# Shaping a minibinder for an Rrf2 family regulator

The target is an Rrf2 family transcriptional regulator.

Target sequence: MVLHVLDVRFSSALTTLLFLAVAAEEGSALVSSTQLAERLGTNPSLVRKMVASLAKEGLVESVMGRTGGTRLARTPQDIPLTEVYLCAVGDKPLWTCRPEGEHEYRVSTRAAAYFERLTERAEQAVLRTLGDQTLADALHEMRCSEHSQPEPRK

Starting binder: SELEEEEKKEFLRIAKEEGVKKVSKRAIKVYLKFAKFYRNRGFPTDPYYVYSEFREYFPVLFRQ

Predicted structure:
Amino acid sequence: MVLHVLDVRFSSALTTLLFLAVAAEEGSALVSSTQLAERLGTNPSLVRKMVASLAKEGLVESVMGRTGGTRLARTPQDIPLTEVYLCAVGDKPLWTCRPEGEHEYRVSTRAAAYFERLTERAEQAVLRTLGDQTLADALHEMRCSEHSQPEPRK
Amino acid sequence: SELEEEEKKEFLRIAKEEGVKKVSKRAIKVYLKFAKFYRNRGFPTDPYYVYSEFREYFPVLFRQ
Repeated sequence: MVLHVLDVRFSSALTTLLFLAVAAEEGSALVSSTQLAERLGTNPSLVRKMVASLAKEGLVESVMGRTGGTRLARTPQDIPLTEVYLCAVGDKPLWTCRPEGEHEYRVSTRAAAYFERLTERAEQAVLRTLGDQTLADALHEMRCSEHSQPEPRK
Repeated sequence: SELEEEEKKEFLRIAKEEGVKKVSKRAIKVYLKFAKFYRNRGFPTDPYYVYSEFREYFPVLFRQ
């Protein structure tokens, strides 16, 4: 079970794609929603919803049925991390102000406008950080960390 | 939608101006989602600006 205290939309999508890439290299044709849910610490129903979104965007392919599952639809070299981000976040911005509040103070109205602009800059910075990286780059970096850097530093 | 058709037309026109010989169906699909991402968040929607940002963040879609 995963507690959704934070926005995990991007990390869940990226983790799913990384697991699928590894599975393909290890000879597994398909990965089940149960296997993905276990890896993500969530339930298969939420995984299926996320996978459906990724499939709609052409990042994965799903096969229904008892022996069904999910696989990458494109090689990792052809999957930009910016595309993964775009798919994962959809219409919801990184930060949002509460949309309630008839009779809000004029200060809070200006604060909402300020936060919207700040959020715009933050999301553009995310895109710049992801840059021209691909799923293949992410996979390579993950593997270098696991094999050649034995301990994370604080 | 009429807005998406306009965004597609502007994308293809600017790509041609910039010397891109062929734009893949995937690049078009992702561009439309990117343009929607920009307009839904209140980012600038000038077609040349959006195109420039798209080329910066999705260069893989223009390889070959």

Every structure and outcome here is a model's prediction, not an experimental result.

## Aromatic side chains and their neighbours

Is the F37L, R41D, F58L mutant predicted to bind more strongly or more weakly than the reference (the best design so far, initially the starting binder)?

Prediction: More weakly. In the binder's second helix, F37 packs against target Y85, L86, V89 and E123, while R41 forms a salt bridge with E123 and hydrogen bonds to the target backbone at G90 and K92. F58, in the third helix, covers target T82, E83 and L86. The mutant cannot be placed reliably, but aspartate facing E123 is a plausible source of repulsion.

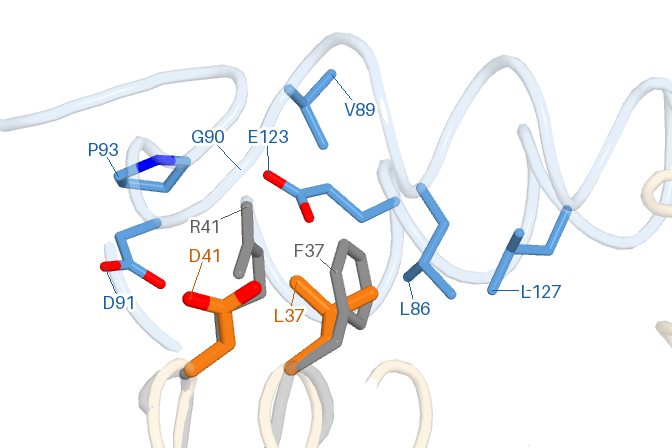
R41D and F37L overlaid on the reference pose near target L86, G90 and E123, with old side chains gray, new ones orange and target residues blue. The close-ups each come from a single predicted structure, whose polar contacts are dashed; a bond that most other predictions lack is treated as absent in the text.

Is the Y57T, F58W, L61M mutant expected to weaken or strengthen the association with the target?

Prediction: It weakens it. Binder Y57 lies against target T82, L127 and R128, whereas L61 only grazes target E83. No dependable pose emerges. Losing one ring and enlarging its neighbour may both spoil the third helix's fit.

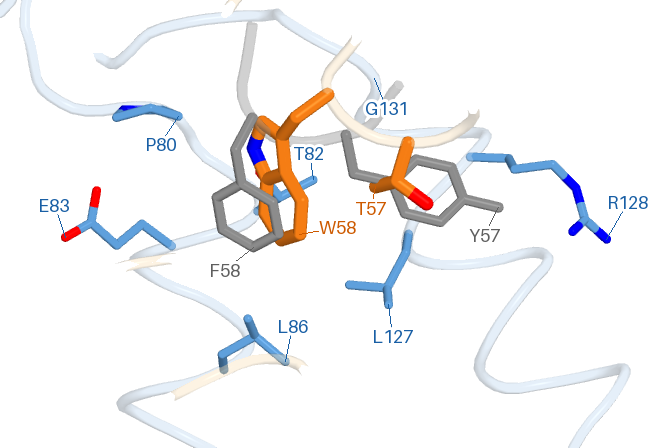
F58W and Y57T beside target T82, E83, L86 and L127.

True or false: with F43M, the binder is predicted to bind less well than the reference.

Prediction: False; it binds about as well. F43, in a binder loop, rests on target E120 and Q124. Methionine keeps both contacts and reaches E123, suggesting that a flexible nonpolar chain can stand in for the ring. The substitution is not kept.

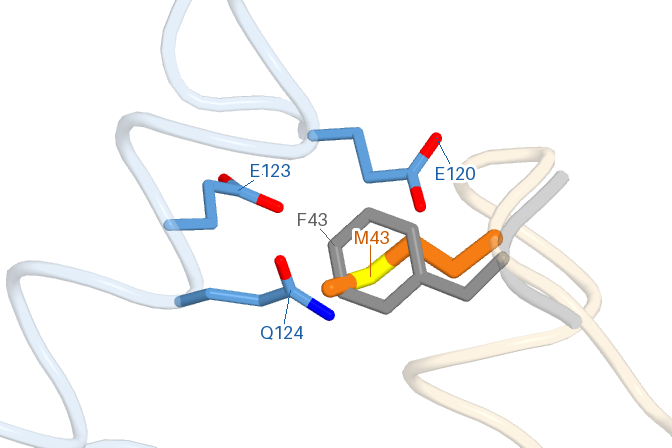
F43M beside target E120, E123 and Q124.

Do F43D, Y57H and V60H together undermine the reference's modelled binding?

Prediction: Yes, they undermine it. Binder V60 packs against target D78 and P80, and histidine makes that spot more polar. Aspartate at binder position 43 would put an acid beside target E120. With the mutant's placement uncertain, neither these changes nor the smaller ring at 57 can be singled out.

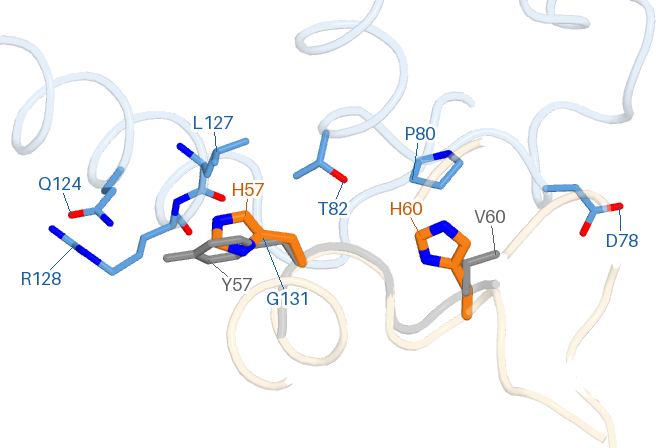
Y57H and V60H overlaid on the reference pose near target D78, P80, T82 and L127.

Is the K33Y, G42S, E56W mutant a stronger or weaker predicted binder than the reference?

Prediction: Weaker. Binder K33 packs against target L86 and forms a salt bridge with target E57, which tyrosine cannot reproduce. Binder G42 and E56 hardly reach the target, though replacing a loop glycine could strain the backbone. There is no reliable pose to settle the cause.

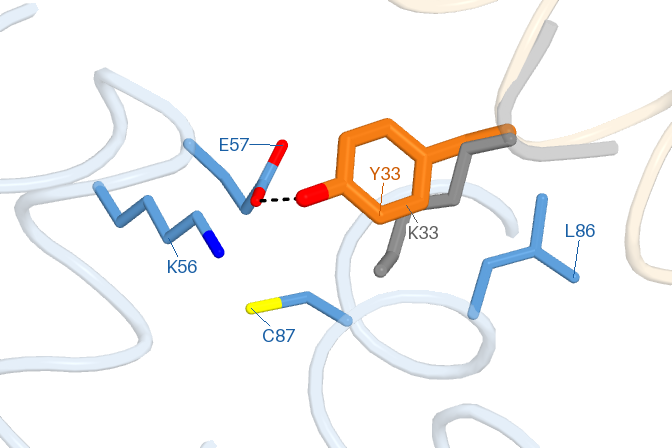
K33Y beside target K56, E57, L86 and C87.

Does Y57N alone weaken or strengthen the computed association?

Prediction: It weakens it. Besides its packing, binder Y57 makes a backbone hydrogen bond to target T82. The asparagine mutant has no well-defined placement, suggesting that this version of the binder depends on the ring's broad contact with target L127 and R128.

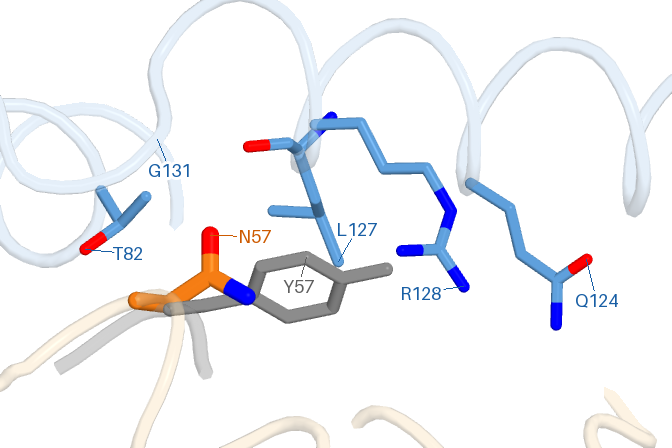
Y57N beside target T82, L127, R128 and G131.

True or false: with P59K, predicted binding falls below that of the reference.

Prediction: True, it binds less well. Binder P59 sits against target D132. Lysine looks like a natural partner for that acid, yet no trustworthy pose results. The contacts leave this unexplained.

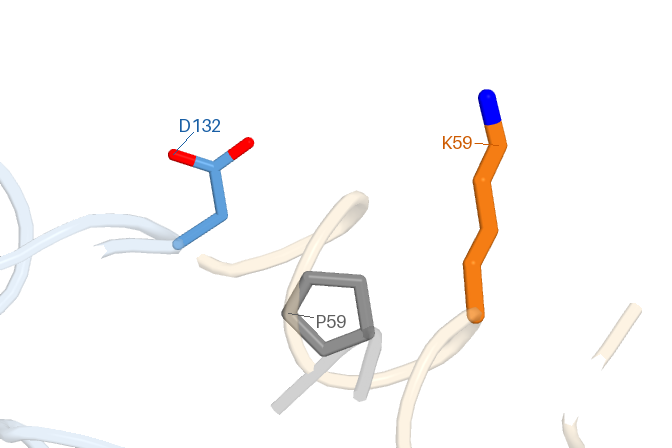
P59K overlaid on the reference pose beside target D132.

Does combining F37L, R41L and F58L undermine the reference's predicted hold on the target?

Prediction: Yes, it does. Leucine at binder position 41 avoids placing an acid by target E123, but still gives up arginine's salt bridge and hydrogen bonds. That loss or the smaller side chains at 37 and 58 could be responsible; the pose is too uncertain to tell.

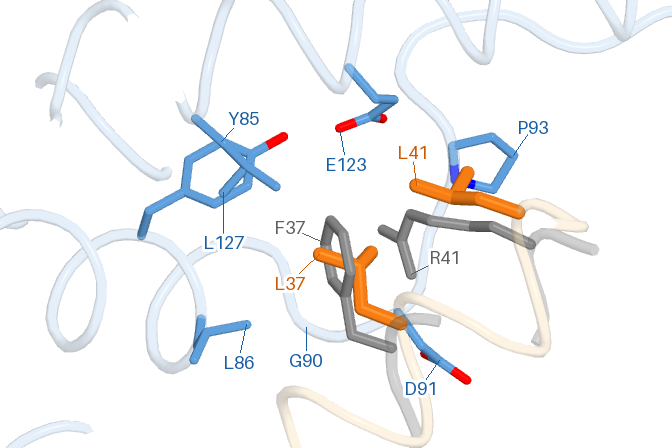
R41L and F37L beside target Y85, L86, G90 and E123.

Should we expect the K29R, F43L, Y57N mutant to be a stronger or weaker binder?

Prediction: Weaker. In the reference, binder K29 hydrogen bonds to the backbone of target K56, and the rings at 43 and 57 lie along the target helix spanning E120 to R128. The mutant finds no convincing pose. Y57N, already harmful alone in this background, may be explanation enough.

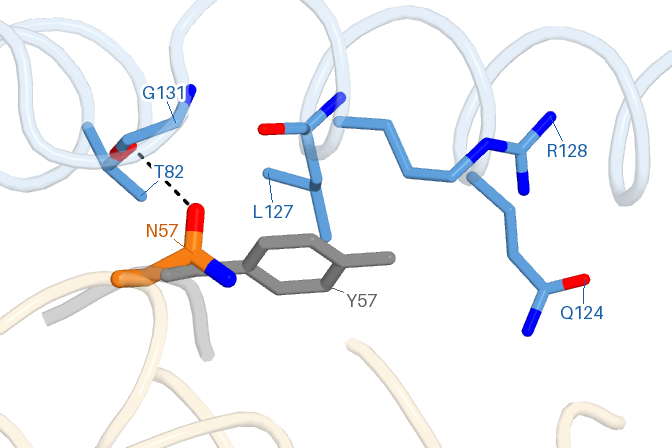
Y57N near target T82, Q124, L127 and R128.

## The third helix and the surface around target P80

Does V60I weaken or strengthen the modelled association?

Prediction: It strengthens it, and this mutant becomes the reference. Valine touches target D78 and P80; the larger isoleucine packs only against P80, whose nonpolar ring it may fit better. Elsewhere, binder R26 gains a salt bridge and a backbone hydrogen bond with target D78, and F43 reaches target T119. Binder Y57 and P59 lose their packing against target T82 and D132, respectively, so the benefit may come from a broader resettling.

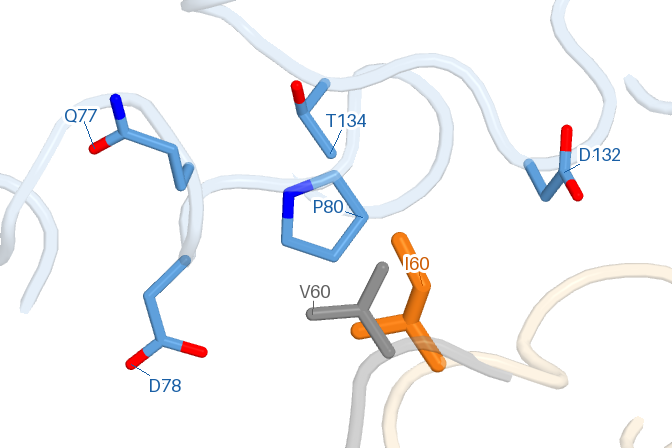
V60I beside target Q77, D78, P80 and D132.

True or false: adding E56R leaves predicted binding poorer than in the new reference.

Prediction: True, it binds less well. Binder E56 only brushes target R128. Arginine brings a positive charge close to that positive side chain, so repulsion is the likely cost.

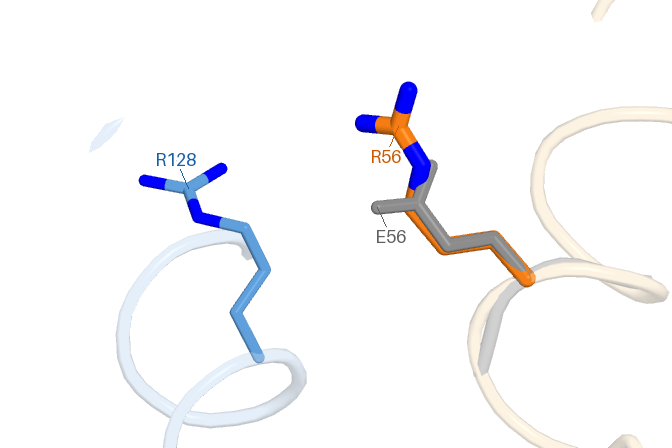
E56R beside target R128.

Do K29R, E56R and F58L together undermine the reference's computed binding?

Prediction: No, they build on it, and all three carry forward. Binder R29 trades lysine's bond to target K56 for a salt bridge, packing and a backbone hydrogen bond with target E57. L58 keeps target T82 and E83 but contacts P80 in place of L86, while R56 merely skims target R128 and D132. Binder F37 and Y38 gain packing against target L127, although some contacts go, including F37's with target V89. The smaller leucine may let the helices sit differently, but this mutant cannot apportion the credit.

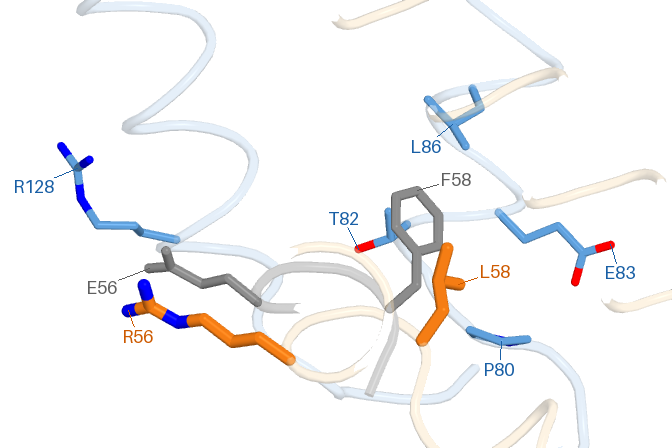
F58L and E56R beside target P80, T82, E83, L86 and R128.

Is the Y49S, P59M, L61Q mutant predicted to be stronger or weaker than the reference?

Prediction: Much weaker. In the current reference, binder P59 again rests on target D132, while Y49 and L61 make only glancing contact with target Q124 and E83. The mutant cannot be positioned with confidence, and such light contacts hardly explain the size of the loss. The binder's own fold may suffer.

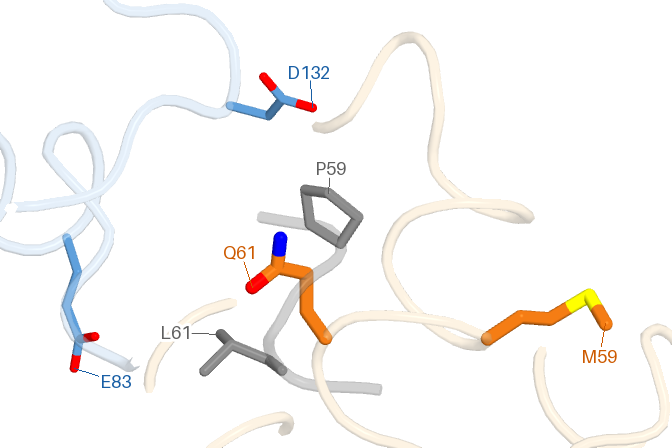
P59M and L61Q overlaid on the reference pose near target E83 and D132.

Does the F43M, Y57N, P59G mutant weaken or strengthen the predicted association?

Prediction: It strengthens it, and all three substitutions join the reference. Binder N57 gives up tyrosine's packing against target L127 and R128, but hydrogen bonds to T82 and to the backbone of L127 and G131. M43 retains target E120 and Q124, G59 has no persistent contact, and binder F34 gains target T82. Since Y57N hurts the starting binder, context matters: glycine's flexibility or the neighbouring L58 may help the short amide reach its partners.

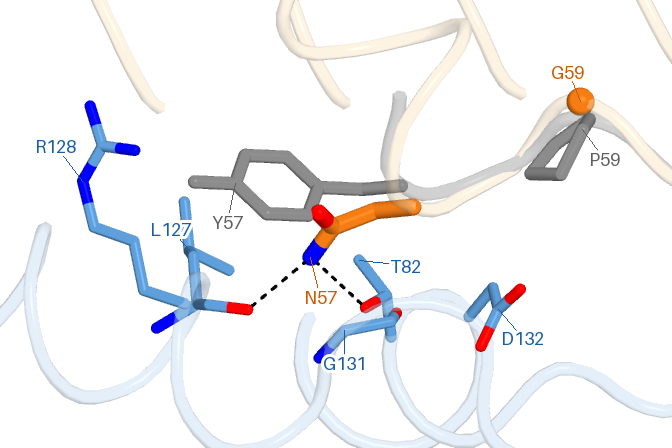
Y57N and P59G beside target T82, L127, G131 and D132.

True or false: with the reversion L58F, the binder is no longer expected to match the reference.

Prediction: True, it binds far less well. Phenylalanine touches the same target residues as leucine: P80, T82 and E83. Elsewhere, binder R29 loses its hydrogen bond to target E57, V30 its packing against target E83, and K36 its salt bridge with target D91, while R56 and R63 gain bonds to target D132. The ring probably shifts how the binder sits. Leucine is clearly favored in this background, although it does not rescue the earlier mutants altered at 37 and 41.

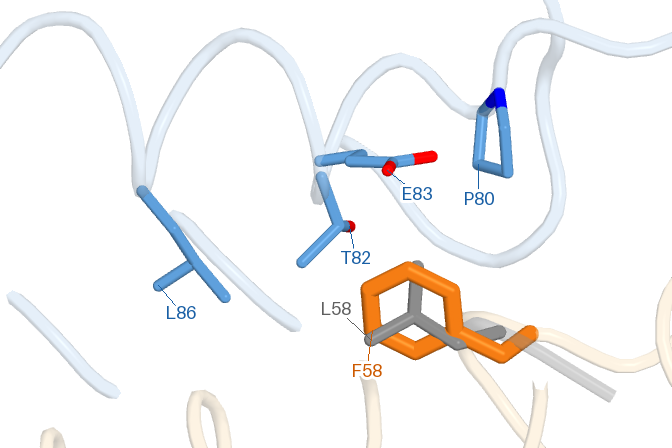
L58F beside target P80, T82, E83 and L86.

## The nonpolar centre and its charged rim

Does the F34M, K36H, F37M mutant undermine the reference's predicted binding?

Prediction: Yes, it undermines it. Binder F34 and F37 together cover target T82, Y85, L86, E123 and L127. M34 scarcely makes contact, and M37 keeps only L86. Binder H36 also replaces the salt bridge to target D91 with a hydrogen bond. Thinner packing and the lost charge pair could both contribute.

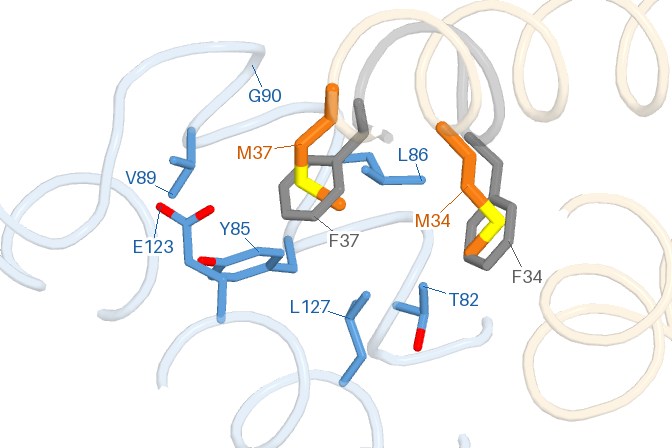
F37M and F34M beside target T82, Y85, L86, E123 and L127.

Is the R29Q, K33E, L58I mutant modelled as a stronger or weaker binder?

Prediction: Far weaker. Binder R29 and K33 both engage target E57, so neutralizing one and reversing the other probably turns attraction into repulsion. Isoleucine, branched nearer the backbone, may also fit position 58 poorly. No reliable pose separates these possibilities.

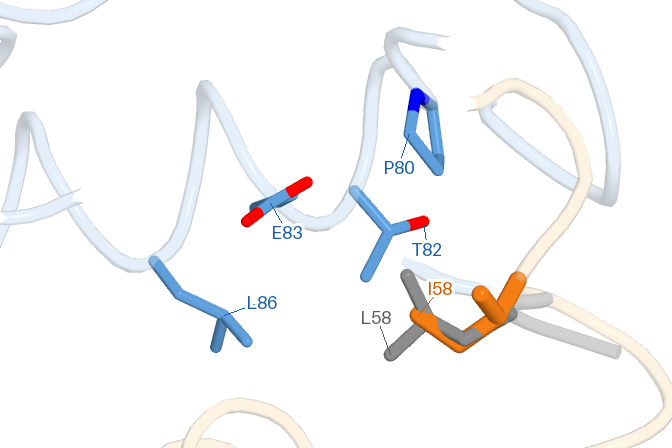
L58I overlaid on the reference pose near target P80, T82, E83 and L86.

Do K33E, M43E and N57H together weaken or strengthen the computed association?

Prediction: They weaken it greatly. The new glutamates would face target E57 and E120, both acidic, and histidine may not reproduce asparagine's hydrogen bonds around target T82. These are inferences from the reference, as the mutant's placement is unresolved.

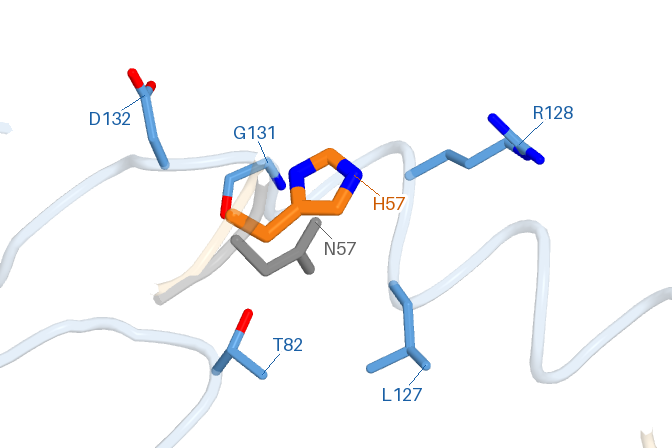
N57H overlaid on the reference pose near target T82, L127, R128 and G131.

## What this target wants from a binder

The best design carries K29R, F43M, E56R, Y57N, F58L, P59G and V60I. It is predicted to bind far better than the starting binder, with a confidently modelled interface.

Final binder: SELEEEEKKEFLRIAKEEGVKKVSKRAIRVYLKFAKFYRNRGMPTDPYYVYSEFRRNLGILFRQ

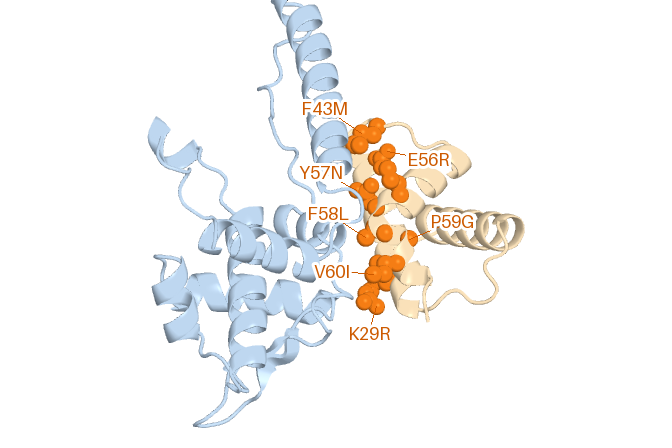
The final complex, with the target pale blue, the binder pale orange and side chains that differ from the start as orange spheres.

The predictions favor a nonpolar centre bordered by well-placed positive charges. On the binder's second helix, that means phenylalanines at 34 and 37 over target L86 and L127. Around them, binder R26 pairs with target E83, R29 and K33 with target E57, K36 with target D91, and R41 with target E123. Support for these choices comes from modelled contacts and combined substitutions. At loop position 43, either phenylalanine or methionine serves.

On the third helix, the predictions favor leucine at 58 and isoleucine at 60, both against target P80 and each supported by a single substitution. Position 57 depends on its surroundings: tyrosine's packing suits the starting binder, while asparagine's hydrogen bonds work in the design that also carries M43, L58 and G59.

The predictions argue against acids facing target E57, E120 or E123, smaller side chains in place of the central rings, and restoring phenylalanine at 58. Extra positive charge is no general remedy, since P59K and E56R each lower predicted binding when tried alone.